Nanobody mutations at the active site of a gammaproteobacterial esterase

A serine in the Gly-X-Ser-X-Gly motif typical of esterases is the most distinctive residue of this site on a gammaproteobacterial enzyme. None of the nanobodies described here was made or assayed, so all structures and binding effects are computed.

Target sequence: MKFSILISILFSSLSFAGEVYDKFPEQIEANEKYVFYSHGFIVEGTNPTPKNERWGVYEFPAIKKSLADSQYNLIAYHRPKGTDPFVHAKSLASDVRKLLKKGVAANHITIIGFSRGAFITSLTSHYLEETPVNTVLLAGCGRIVSNKYSDIKINGDFLSIYETTDGAATCEILRNRSPKLTSFDEISITTGEEHGAFYRPITEWVVPLKKWVVEKSS

Starting nanobody: EVQLVESGGGLVQPGGSLRLSCAASGRTDEIFEDGWFRQAPGQEREFVALIVAQTGRTDYSDSAKGRFTISRDNAKNTVYLQMNSLKPEDTGVYFCAARVWGDGPFDYWGQGTQVTVSS

The predicted pose of the binder on its target:
């Protein structure tokens, strides 16, 4: 009677997907997905829920909670008051390159920005020309991006979401000047809330954004 | 930087009209939105009207609706406020303002122009 002890080493996979980070993660998993969210101008500082006189409370914590998903890791920095958008965009591009160096696939990385955060995000995509990632702009094509910094080009797969009563509208000018786009998708939403539609995690932009991120990360 | 200079204020009788102008110079290609505000003596500055530079969409305070019209001449970088059916309560200093970010503050202000509505 031969007693063979078969030691079955059960490798349980540790999943870190669905985590929400306010700083760059200490541990990177090459097979996971990462999503950056850059908030708008009014949130810069120490107050995560500032009030705008026209659009009410910017609910940054609620946006992070709503954007959180078991299919990816959300990274959402709270920028200090007076943040230089060019310096921050270069730092954000460096963070993306750290993920790429750790073996995260480029299409598993998405950068998202709203308003001033969309300007930062557009600069970040511009700086990542050699290895484009997925890019989402929310109310991103105001005159800063469209007119003043006309040298900004977006690369890779791109989604624009804008609110039809807002001052920032279509990103078609960005499409027309960006020769290294892989895809250009655009959604308009009609809420009557203008810029303020993106202050809160309403289904009109959150649902299609998360669907697009999951689809482009496949 | 953006510089804003108002003109067109003055003394007018009730029921009269005035047209204010706001000439913008400097880095005007970054302006997201222009606004008109007013301040009566002893009161806080209040919103009157706004216009979105890129789309031309407008908004008005309740007191301005139907009487005031904001417009923008992009070629001249000039914003106008046509004020009709003026009332004594419209008396005050009128300021034009501009913001660069939709969710940012109005960073640029003119020095103001006086409007006085009295018999």
């Amino acid at each position: 009677m031969k007693f063979s002890i078969l030691i079955s080493i059960l490798f349980s996979s540790l999943s870190f997907a669905g985590e929400v980070y306010d700083k760059f993660p200490e541990q990177i998993e090459a097979n996971e997905k990462y999503v950056f969210y850059s908030h708008g101008f009014i949130v810069e500082g120490t107050n995560p829920t500032p009030k705008n006189e026209r659009w009410g409370v910017y609910e940054f914590p609620a946006i992070k909670k709503s954007l959180a998903d078991s299919q990816y890791n959300l990274i959402a920095y709270h920028r200090p008051k007076g943040t230089d958008p060019f310096v921050h965009a270069k730092s954000l591009a460096s963070d993306v390159r750290k993920l790429l160096k750790k073996g995260v696939a480029a299409n598993h990385i998405t950068i998202i920005g709203f308003s001033r955060g969309a300007f930062i995000t557009s600069l970040t995509s511009h700086y990542l020309e050699e290895t484009p990632v997925n890019t989402v702009l929310l109310a991103g094509c105001g005159r800063i991006v469209s007119n003043k910094y006309s040298d900004i080009k977006i690369n890779g797969d791109f989604l624009s979401i804008y609110e039809t009563t807002d001052g920032a509208a279509t990103c078609e000018i960005l499409r027309n000047r960006s020769p290294k786009l892989t895809s250009f998708d655009e959604i308009s939403i009609t809420t009557g809330e203008e810029h303020g539609a993106f202050y809160r995690p309403i289904t009109e932009w959150v649902v299609p954004l998360k669907k697009w991120v999951v689809e482009k990360s496949s | 930087e953006v510089q804003l200079v108002e003109s067109g204020g003055g003394l007018v009788q009730p029921g009269g009209s005035l047209r204010l102008s706001c000439a913008a110079s400097g880095r005007t290609d970054e302006i997201f939105e222009d606004g008109w505000f007013r301040q009566a003596p002893g009161q806080e500055r209040e919103f009157v009207a706004l216009i979105v530079a890129q789309t031309g969409r407008t908004d008005y305070s309740d007191s301005a609706k139907g009487r005031f019209t904001i417009s923008r001449d992009n070629a001249k970088n000039t914003v106008y406020l046509q004020m009709n059916s003026l009332k004594p309560e419209d008396t005050g200093v009128y300021f034009c303002a501009a913001r660069v970010w939709g969710d940012g503050p109005f960073d640029y202000w003119g020095q103001g122009t006086q409007v006085t509505v009295s018999s």

Numbering runs sequentially along each chain, not by an antibody scheme. The serine, Ser115, lay among helices and loops bearing aromatic and charged side chains. Each candidate was built from and compared with the working design, the best so far, and every mutation was in the nanobody.

The first candidate changed arginine 27 to isoleucine in CDR1, and predicted binding was essentially unchanged. The arginine had rested against the target's Lys148, whereas isoleucine made no lasting contact. Relief of charge repulsion may have offset the lost packing. Arginine was kept.

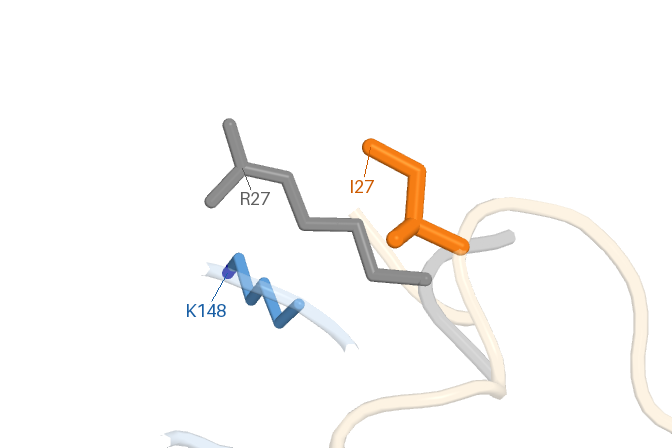
Arginine 27 to isoleucine near the target's Lys148, with the old side chain gray, the new one orange and target residues blue. Dashes in these pictures mark polar contacts in a single prediction; a bond that most other predictions lack is treated as absent in the text.

Mutating tryptophan 101 to phenylalanine in CDR3 was predicted to impair binding. Tryptophan had nestled among the target's Phe41, Arg116, Phe119 and Ile144. The variant could not be placed reliably, which left the cause uncertain, and it was set aside.

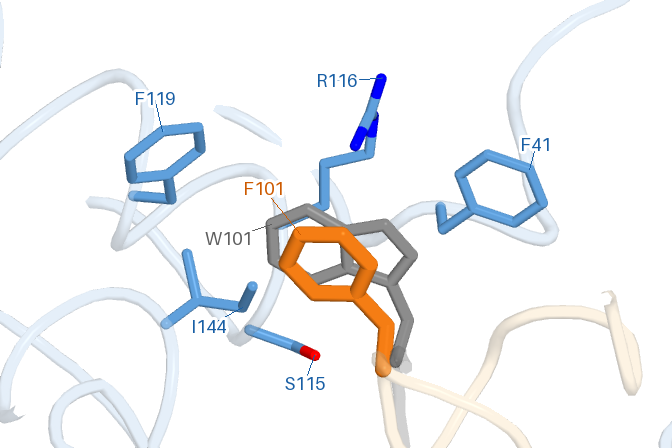
Tryptophan 101 to phenylalanine among the target's Phe41, Ser115, Arg116, Phe119 and Ile144.

Changing phenylalanine 32 to tyrosine in CDR1 had a neutral predicted effect. Phenylalanine had lain against the target's Gly167 and Ala168. Tyrosine stayed on Gly167 and added hydrogen bonds to its backbone and to the target's Asp166. Such bonds may only repay the cost of stripping water from polar groups. The working design stayed as it was.

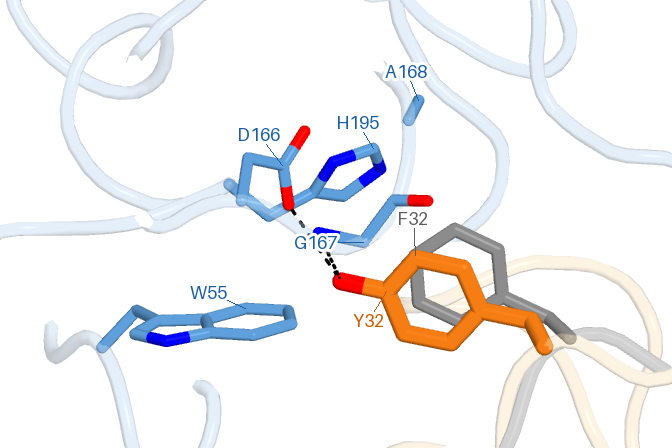
Phenylalanine 32 to tyrosine beside the target's Asp166, Gly167 and Ala168.

The next candidate paired phenylalanine 32 to serine with aspartate 103 to threonine in CDR3, and was predicted to weaken binding severely. Serine removed the ring at the target's Gly167. The aspartate had hydrogen-bonded to the backbone of the target's Phe41 and touched its Trp55, His195 and Tyr199. No dependable pose emerged, neither mutation could be singled out, and both were dropped.

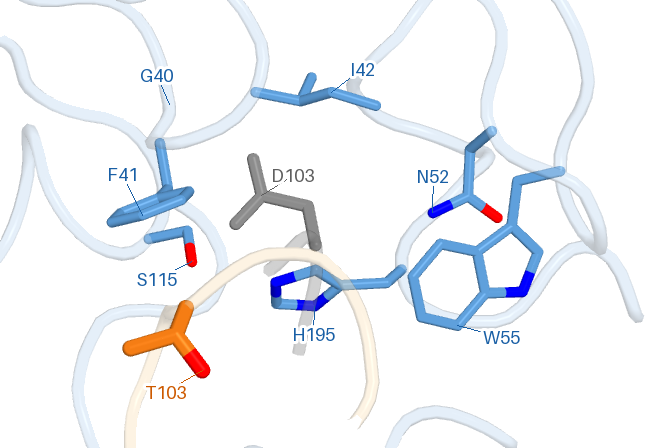
Aspartate 103 to threonine, laid onto the earlier design's pose, near the target's Phe41, Trp55 and His195.

Aspartate 103 to glutamate was expected to reduce affinity. Glutamate kept the charge but added a methylene, suggesting that length mattered beside the target's Phe41 and Tyr199. The variant's placement was too uncertain to confirm this, and aspartate stayed.

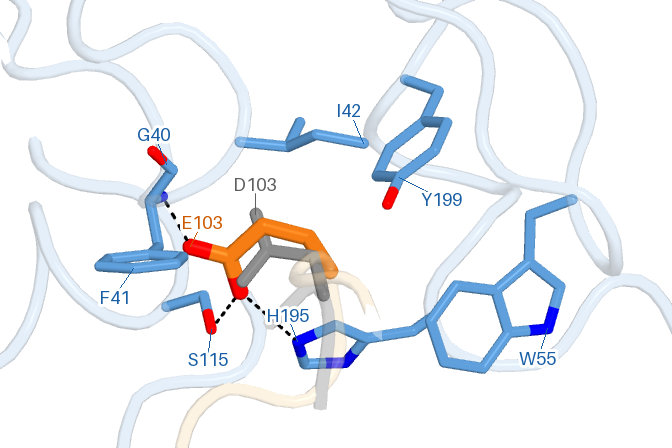
Aspartate 103 to glutamate near the target's Phe41, Trp55, His195 and Tyr199.

With arginine 57 to methionine in CDR2, the modelled interface neither improved nor deteriorated. Arginine had formed a salt bridge with the target's Glu194 and a hydrogen bond to the backbone of its Thr165. Methionine merely leaned on Thr165, and the nanobody's Gln54 lost a hydrogen bond to the backbone of the target's Cys141. These polar contacts seemed dispensable here, but the mutation was not adopted.

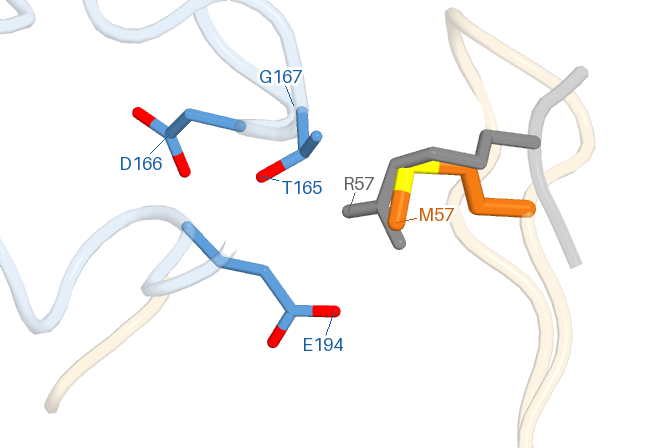
Arginine 57 to methionine near the target's Thr165 and Glu194.

Combining phenylalanine 32 to tyrosine with glycine 102 to proline in CDR3 was predicted to improve binding greatly. Tyrosine again bonded to the target's Asp166 and Gly167. Where glycine had only grazed the target's Trp55 and His195, proline packed against both, and its backbone hydrogen-bonded to the target's Arg54. The nanobody's Asp103 gained a hydrogen bond to the target's Tyr199, while its Val52 and Gln54 lost contacts.

Because tyrosine alone had been neutral, the gain probably came from proline or from the pairing. Proline offers a nonpolar ring to aromatic neighbours and may also have stiffened the loop into a fitting shape. This candidate became the working design.

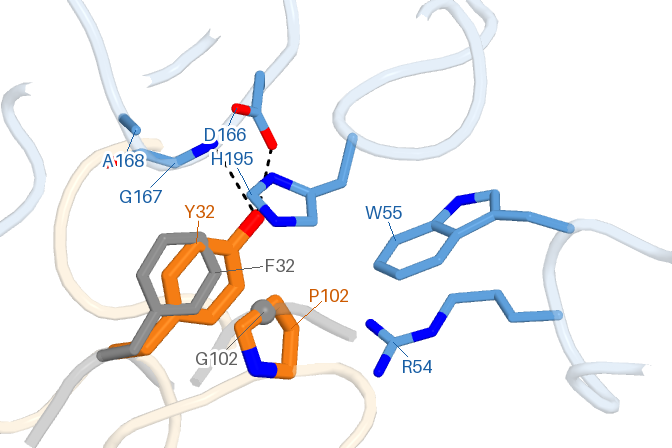
Phenylalanine 32 to tyrosine and glycine 102 to proline, with the target's Arg54, Trp55, Asp166, Gly167 and His195.

Arginine 57 to lysine left expected affinity about level. Lysine preserved the salt bridge to the target's Glu194 and avoided arginine's close approach to the target's like-charged Arg54. Either base appeared to serve, and arginine remained.

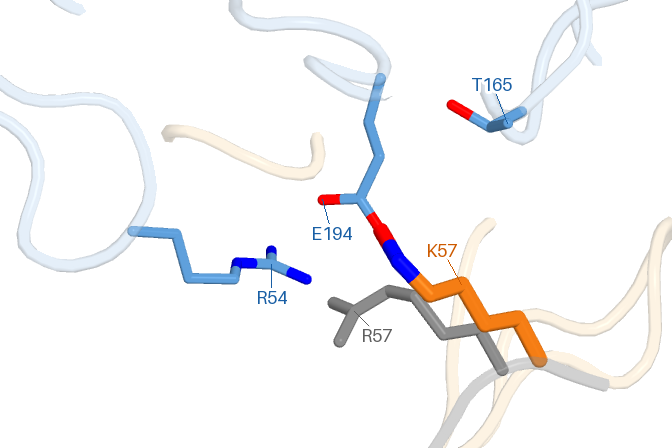
Arginine 57 to lysine near the target's Arg54, Thr165 and Glu194.

When tyrosine 32 to phenylalanine was joined with arginine 57 to valine, the modelled interface deteriorated sharply. Phenylalanine still covered the target's Gly167 but made no hydrogen bonds, and valine scarcely reached the target's Glu194. The nanobody's Pro102 also lost its bond to the target's Arg54. Polar contacts at each position had looked optional earlier, so losing them together, or in the proline-bearing design, may have been the problem. Both mutations were discarded.

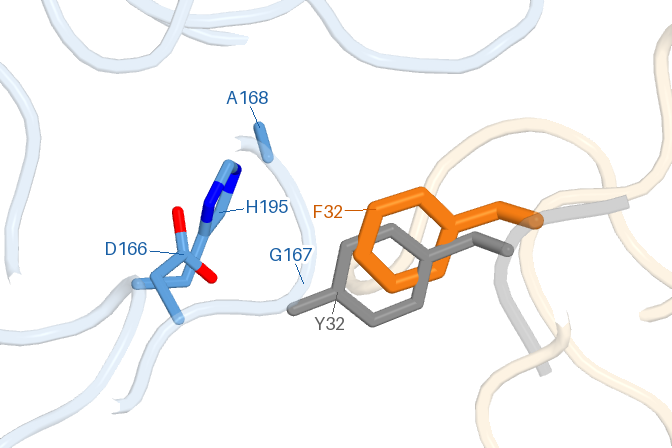
Tyrosine 32 to phenylalanine near the target's Asp166, Gly167 and Ala168.

For tryptophan 101 to glutamine, the predicted effect was negative. Tryptophan had contacted the target's Phe41, Ser115, Arg116, Phe119 and Ile144, and glutamine retained only Phe41. The nanobody's Val100 came off Ile144 and its Pro102 lost the bond to the target's Arg54, despite new packing by its Thr55 and Asp103. A flexible amide probably filled this largely nonpolar pocket poorly, and it was not kept.

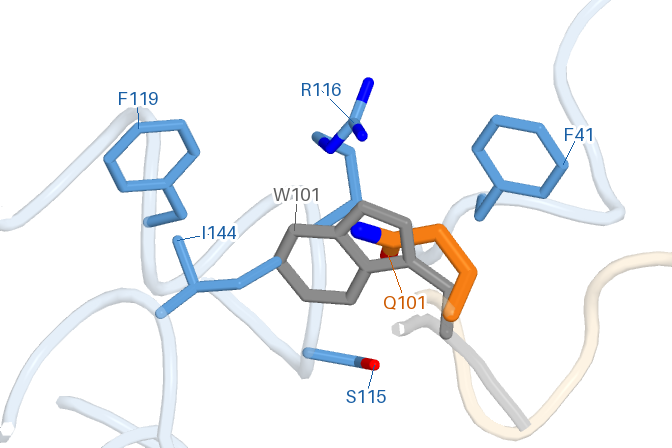
Tryptophan 101 to glutamine among the target's Phe41, Ser115, Arg116, Phe119 and Ile144.

Aspartate 103 to phenylalanine was predicted to impair binding heavily. By this stage the aspartate touched the target's Ile42 and hydrogen-bonded to its Tyr199. A phenyl ring could not make that bond and would need more room, though no credible pose was obtained to show this. Aspartate was retained.

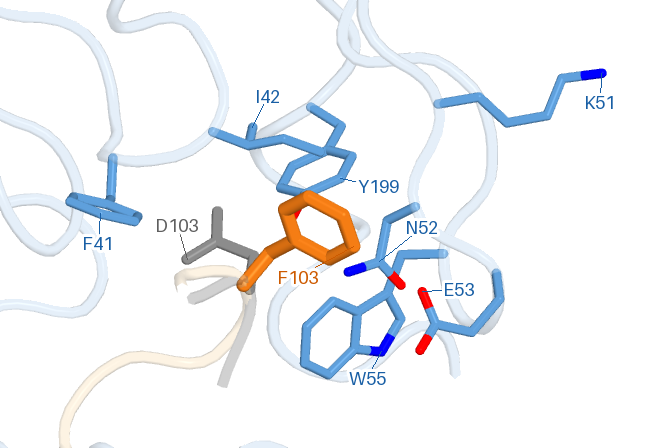
Aspartate 103 to phenylalanine near the target's Phe41, Ile42, Trp55 and Tyr199.

Proline 105 to isoleucine in CDR3 was expected to reduce affinity substantially. Proline had sat against the target's Phe41, which isoleucine hardly touched, although the nanobody's Glu30 gained packing on the target's Ile144. Proline's compact shape and backbone restraint probably counted for more than hydrophobicity, and it stayed.

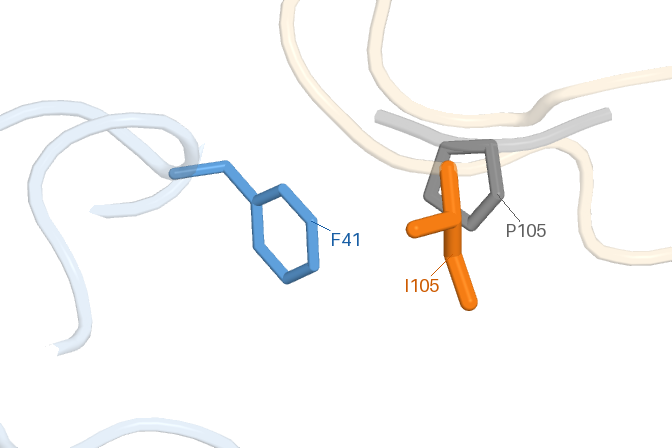
Proline 105 to isoleucine beside the target's Phe41.

The predicted effect of proline 102 to leucine was strongly negative. Proline had fitted against the target's Trp55 and His195, with its backbone bonded to the target's Arg54. Leucine is bulkier and leaves the backbone freer, and either could have hurt, but the complex could not be modelled with confidence. It was rejected.

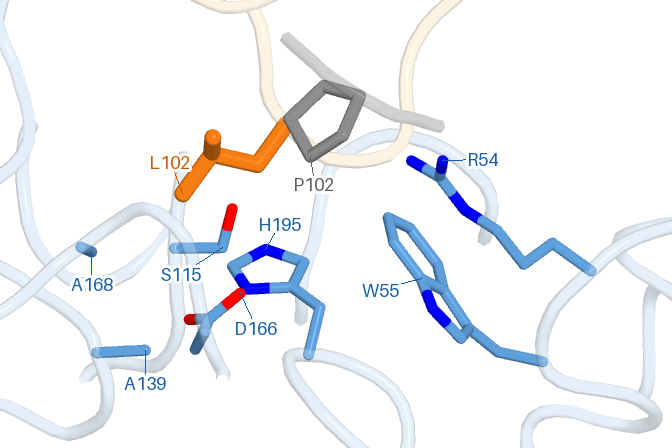
Proline 102 to leucine near the target's Arg54, Trp55 and His195.

Arginine 99 to phenylalanine in CDR3 was predicted to weaken binding markedly. In the working design, the arginine's only notable target neighbour was the like-charged Arg54, so the contacts did not explain the loss, and the variant's pose was unreliable. Arginine may have supported the nanobody's own loop, and it was left in place.

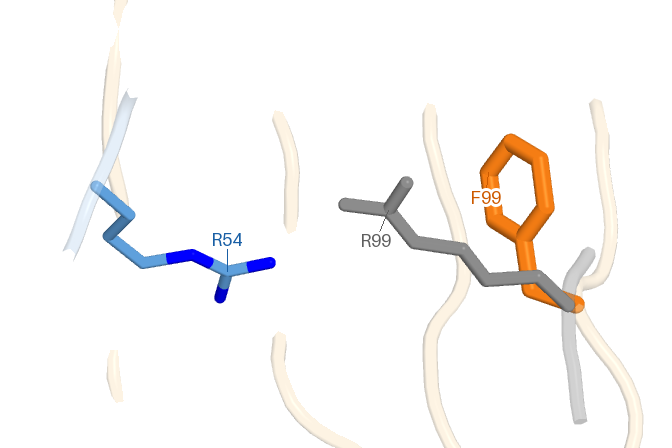
Arginine 99 to phenylalanine, laid onto the earlier design's pose, near the target's Arg54.

Isoleucine 31 to valine in CDR1 was expected to enhance affinity. Both residues only brushed the target's Arg143, so direct contacts offered no explanation for the benefit of removing a methyl group. Valine entered the working design.

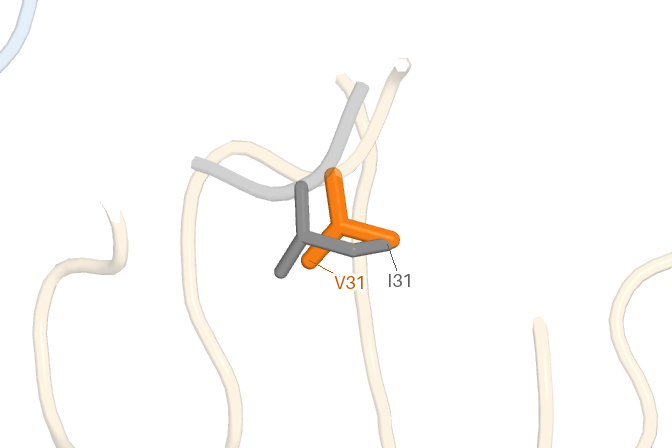
Isoleucine 31 to valine, with no target residue close enough to be drawn.

Tryptophan 101 to phenylalanine, now made alongside Val31, Tyr32 and Pro102, was predicted to strengthen binding. The smaller ring kept tryptophan's contacts with the target's Phe41, Ser115, Arg116, Phe119 and Ile144, and the nanobody's Arg27 no longer sat close to the target's Lys148. The same mutation had been unfavorable in the starting design, so the preferred ring apparently depended on its surroundings, perhaps on the adjacent proline. Phenylalanine was carried forward.

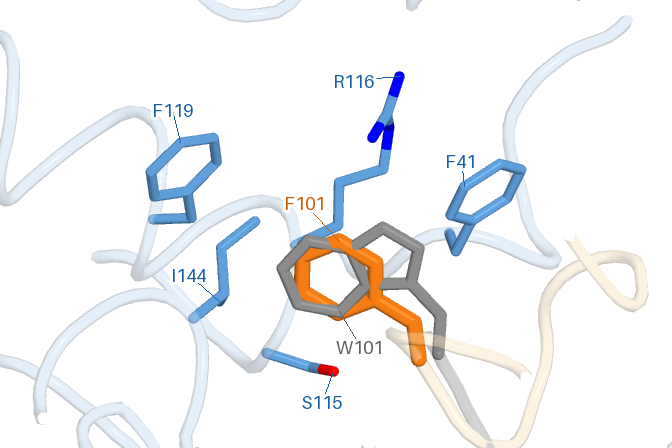
Tryptophan 101 to phenylalanine in the updated nanobody, among the target's Phe41, Ser115, Arg116, Phe119 and Ile144.

Glycine 104 to tryptophan in CDR3 was predicted to impair binding drastically. Glycine had made only glancing contact with the target's Phe41, and the variant found no convincing placement. The loop may have lacked room for an indole or needed glycine's backbone freedom. Glycine stayed.

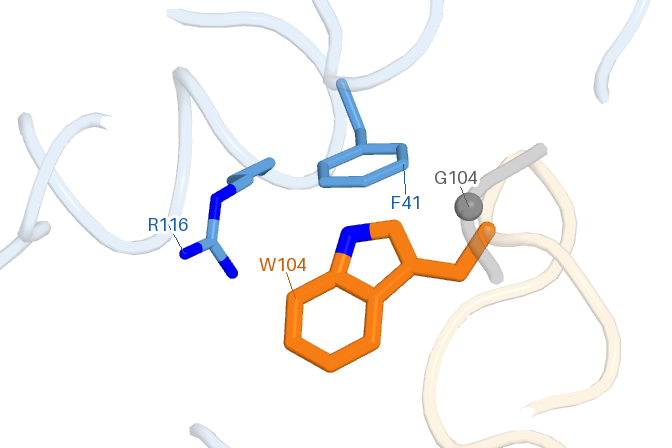
Glycine 104 to tryptophan near the target's Phe41 and Arg116.

With glycine 104 to leucine, the modelled interface deteriorated greatly. Leucine did pack on the target's Phe41, but contacts shifted elsewhere. The nanobody's Asp29 left the target's Asn147, its Gln54 left the target's Gly167, and its Arg27 returned toward the target's Lys148, while its Thr28 and Val52 made new contacts. The added bulk probably disturbed the nanobody's seating, and leucine was not taken up.

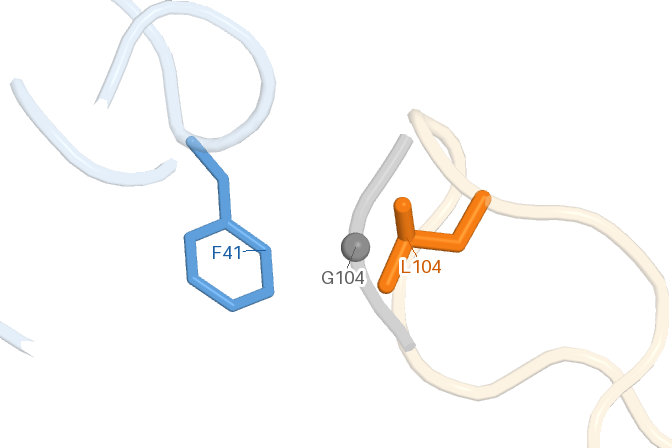
Glycine 104 to leucine beside the target's Phe41.

The best design overall carried isoleucine 31 to valine, phenylalanine 32 to tyrosine, tryptophan 101 to phenylalanine and glycine 102 to proline. It had a confidently modelled interface and was predicted to bind far better than the starting nanobody.

Final nanobody: EVQLVESGGGLVQPGGSLRLSCAASGRTDEVYEDGWFRQAPGQEREFVALIVAQTGRTDYSDSAKGRFTISRDNAKNTVYLQMNSLKPEDTGVYFCAARVFPDGPFDYWGQGTQVTVSS

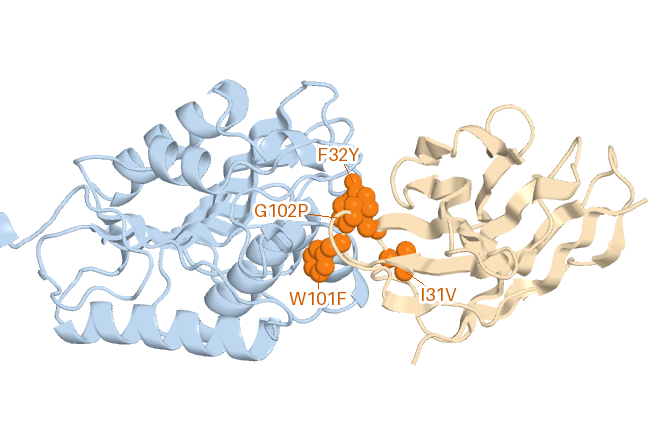
The whole final complex, with the target pale blue, the nanobody pale orange and the side chains that differ from the start as orange spheres.

The predictions favored an interface carried by nanobody positions 101 to 105. They called for an aromatic ring at 101 in the target's pocket by Phe41, Phe119 and Ile144, with phenylalanine preferred only in the later design. They also favored proline at 102 against the target's Trp55 and His195, a short acid at 103 bonding to its Tyr199, glycine at 104, and proline at 105 on its Phe41. Around this core, the preferred nanobody residues were valine at 31, tyrosine at 32 facing the target's Asp166, and arginine at 99. Position 57 accepted either arginine or lysine opposite the target's Glu194, and position 27 appeared tolerant.

The changes to avoid, by these predictions, were larger side chains at 102 to 104, glutamine at 101, isoleucine at 105, phenylalanine at 99, and removing the polar groups at 32 and 57 together.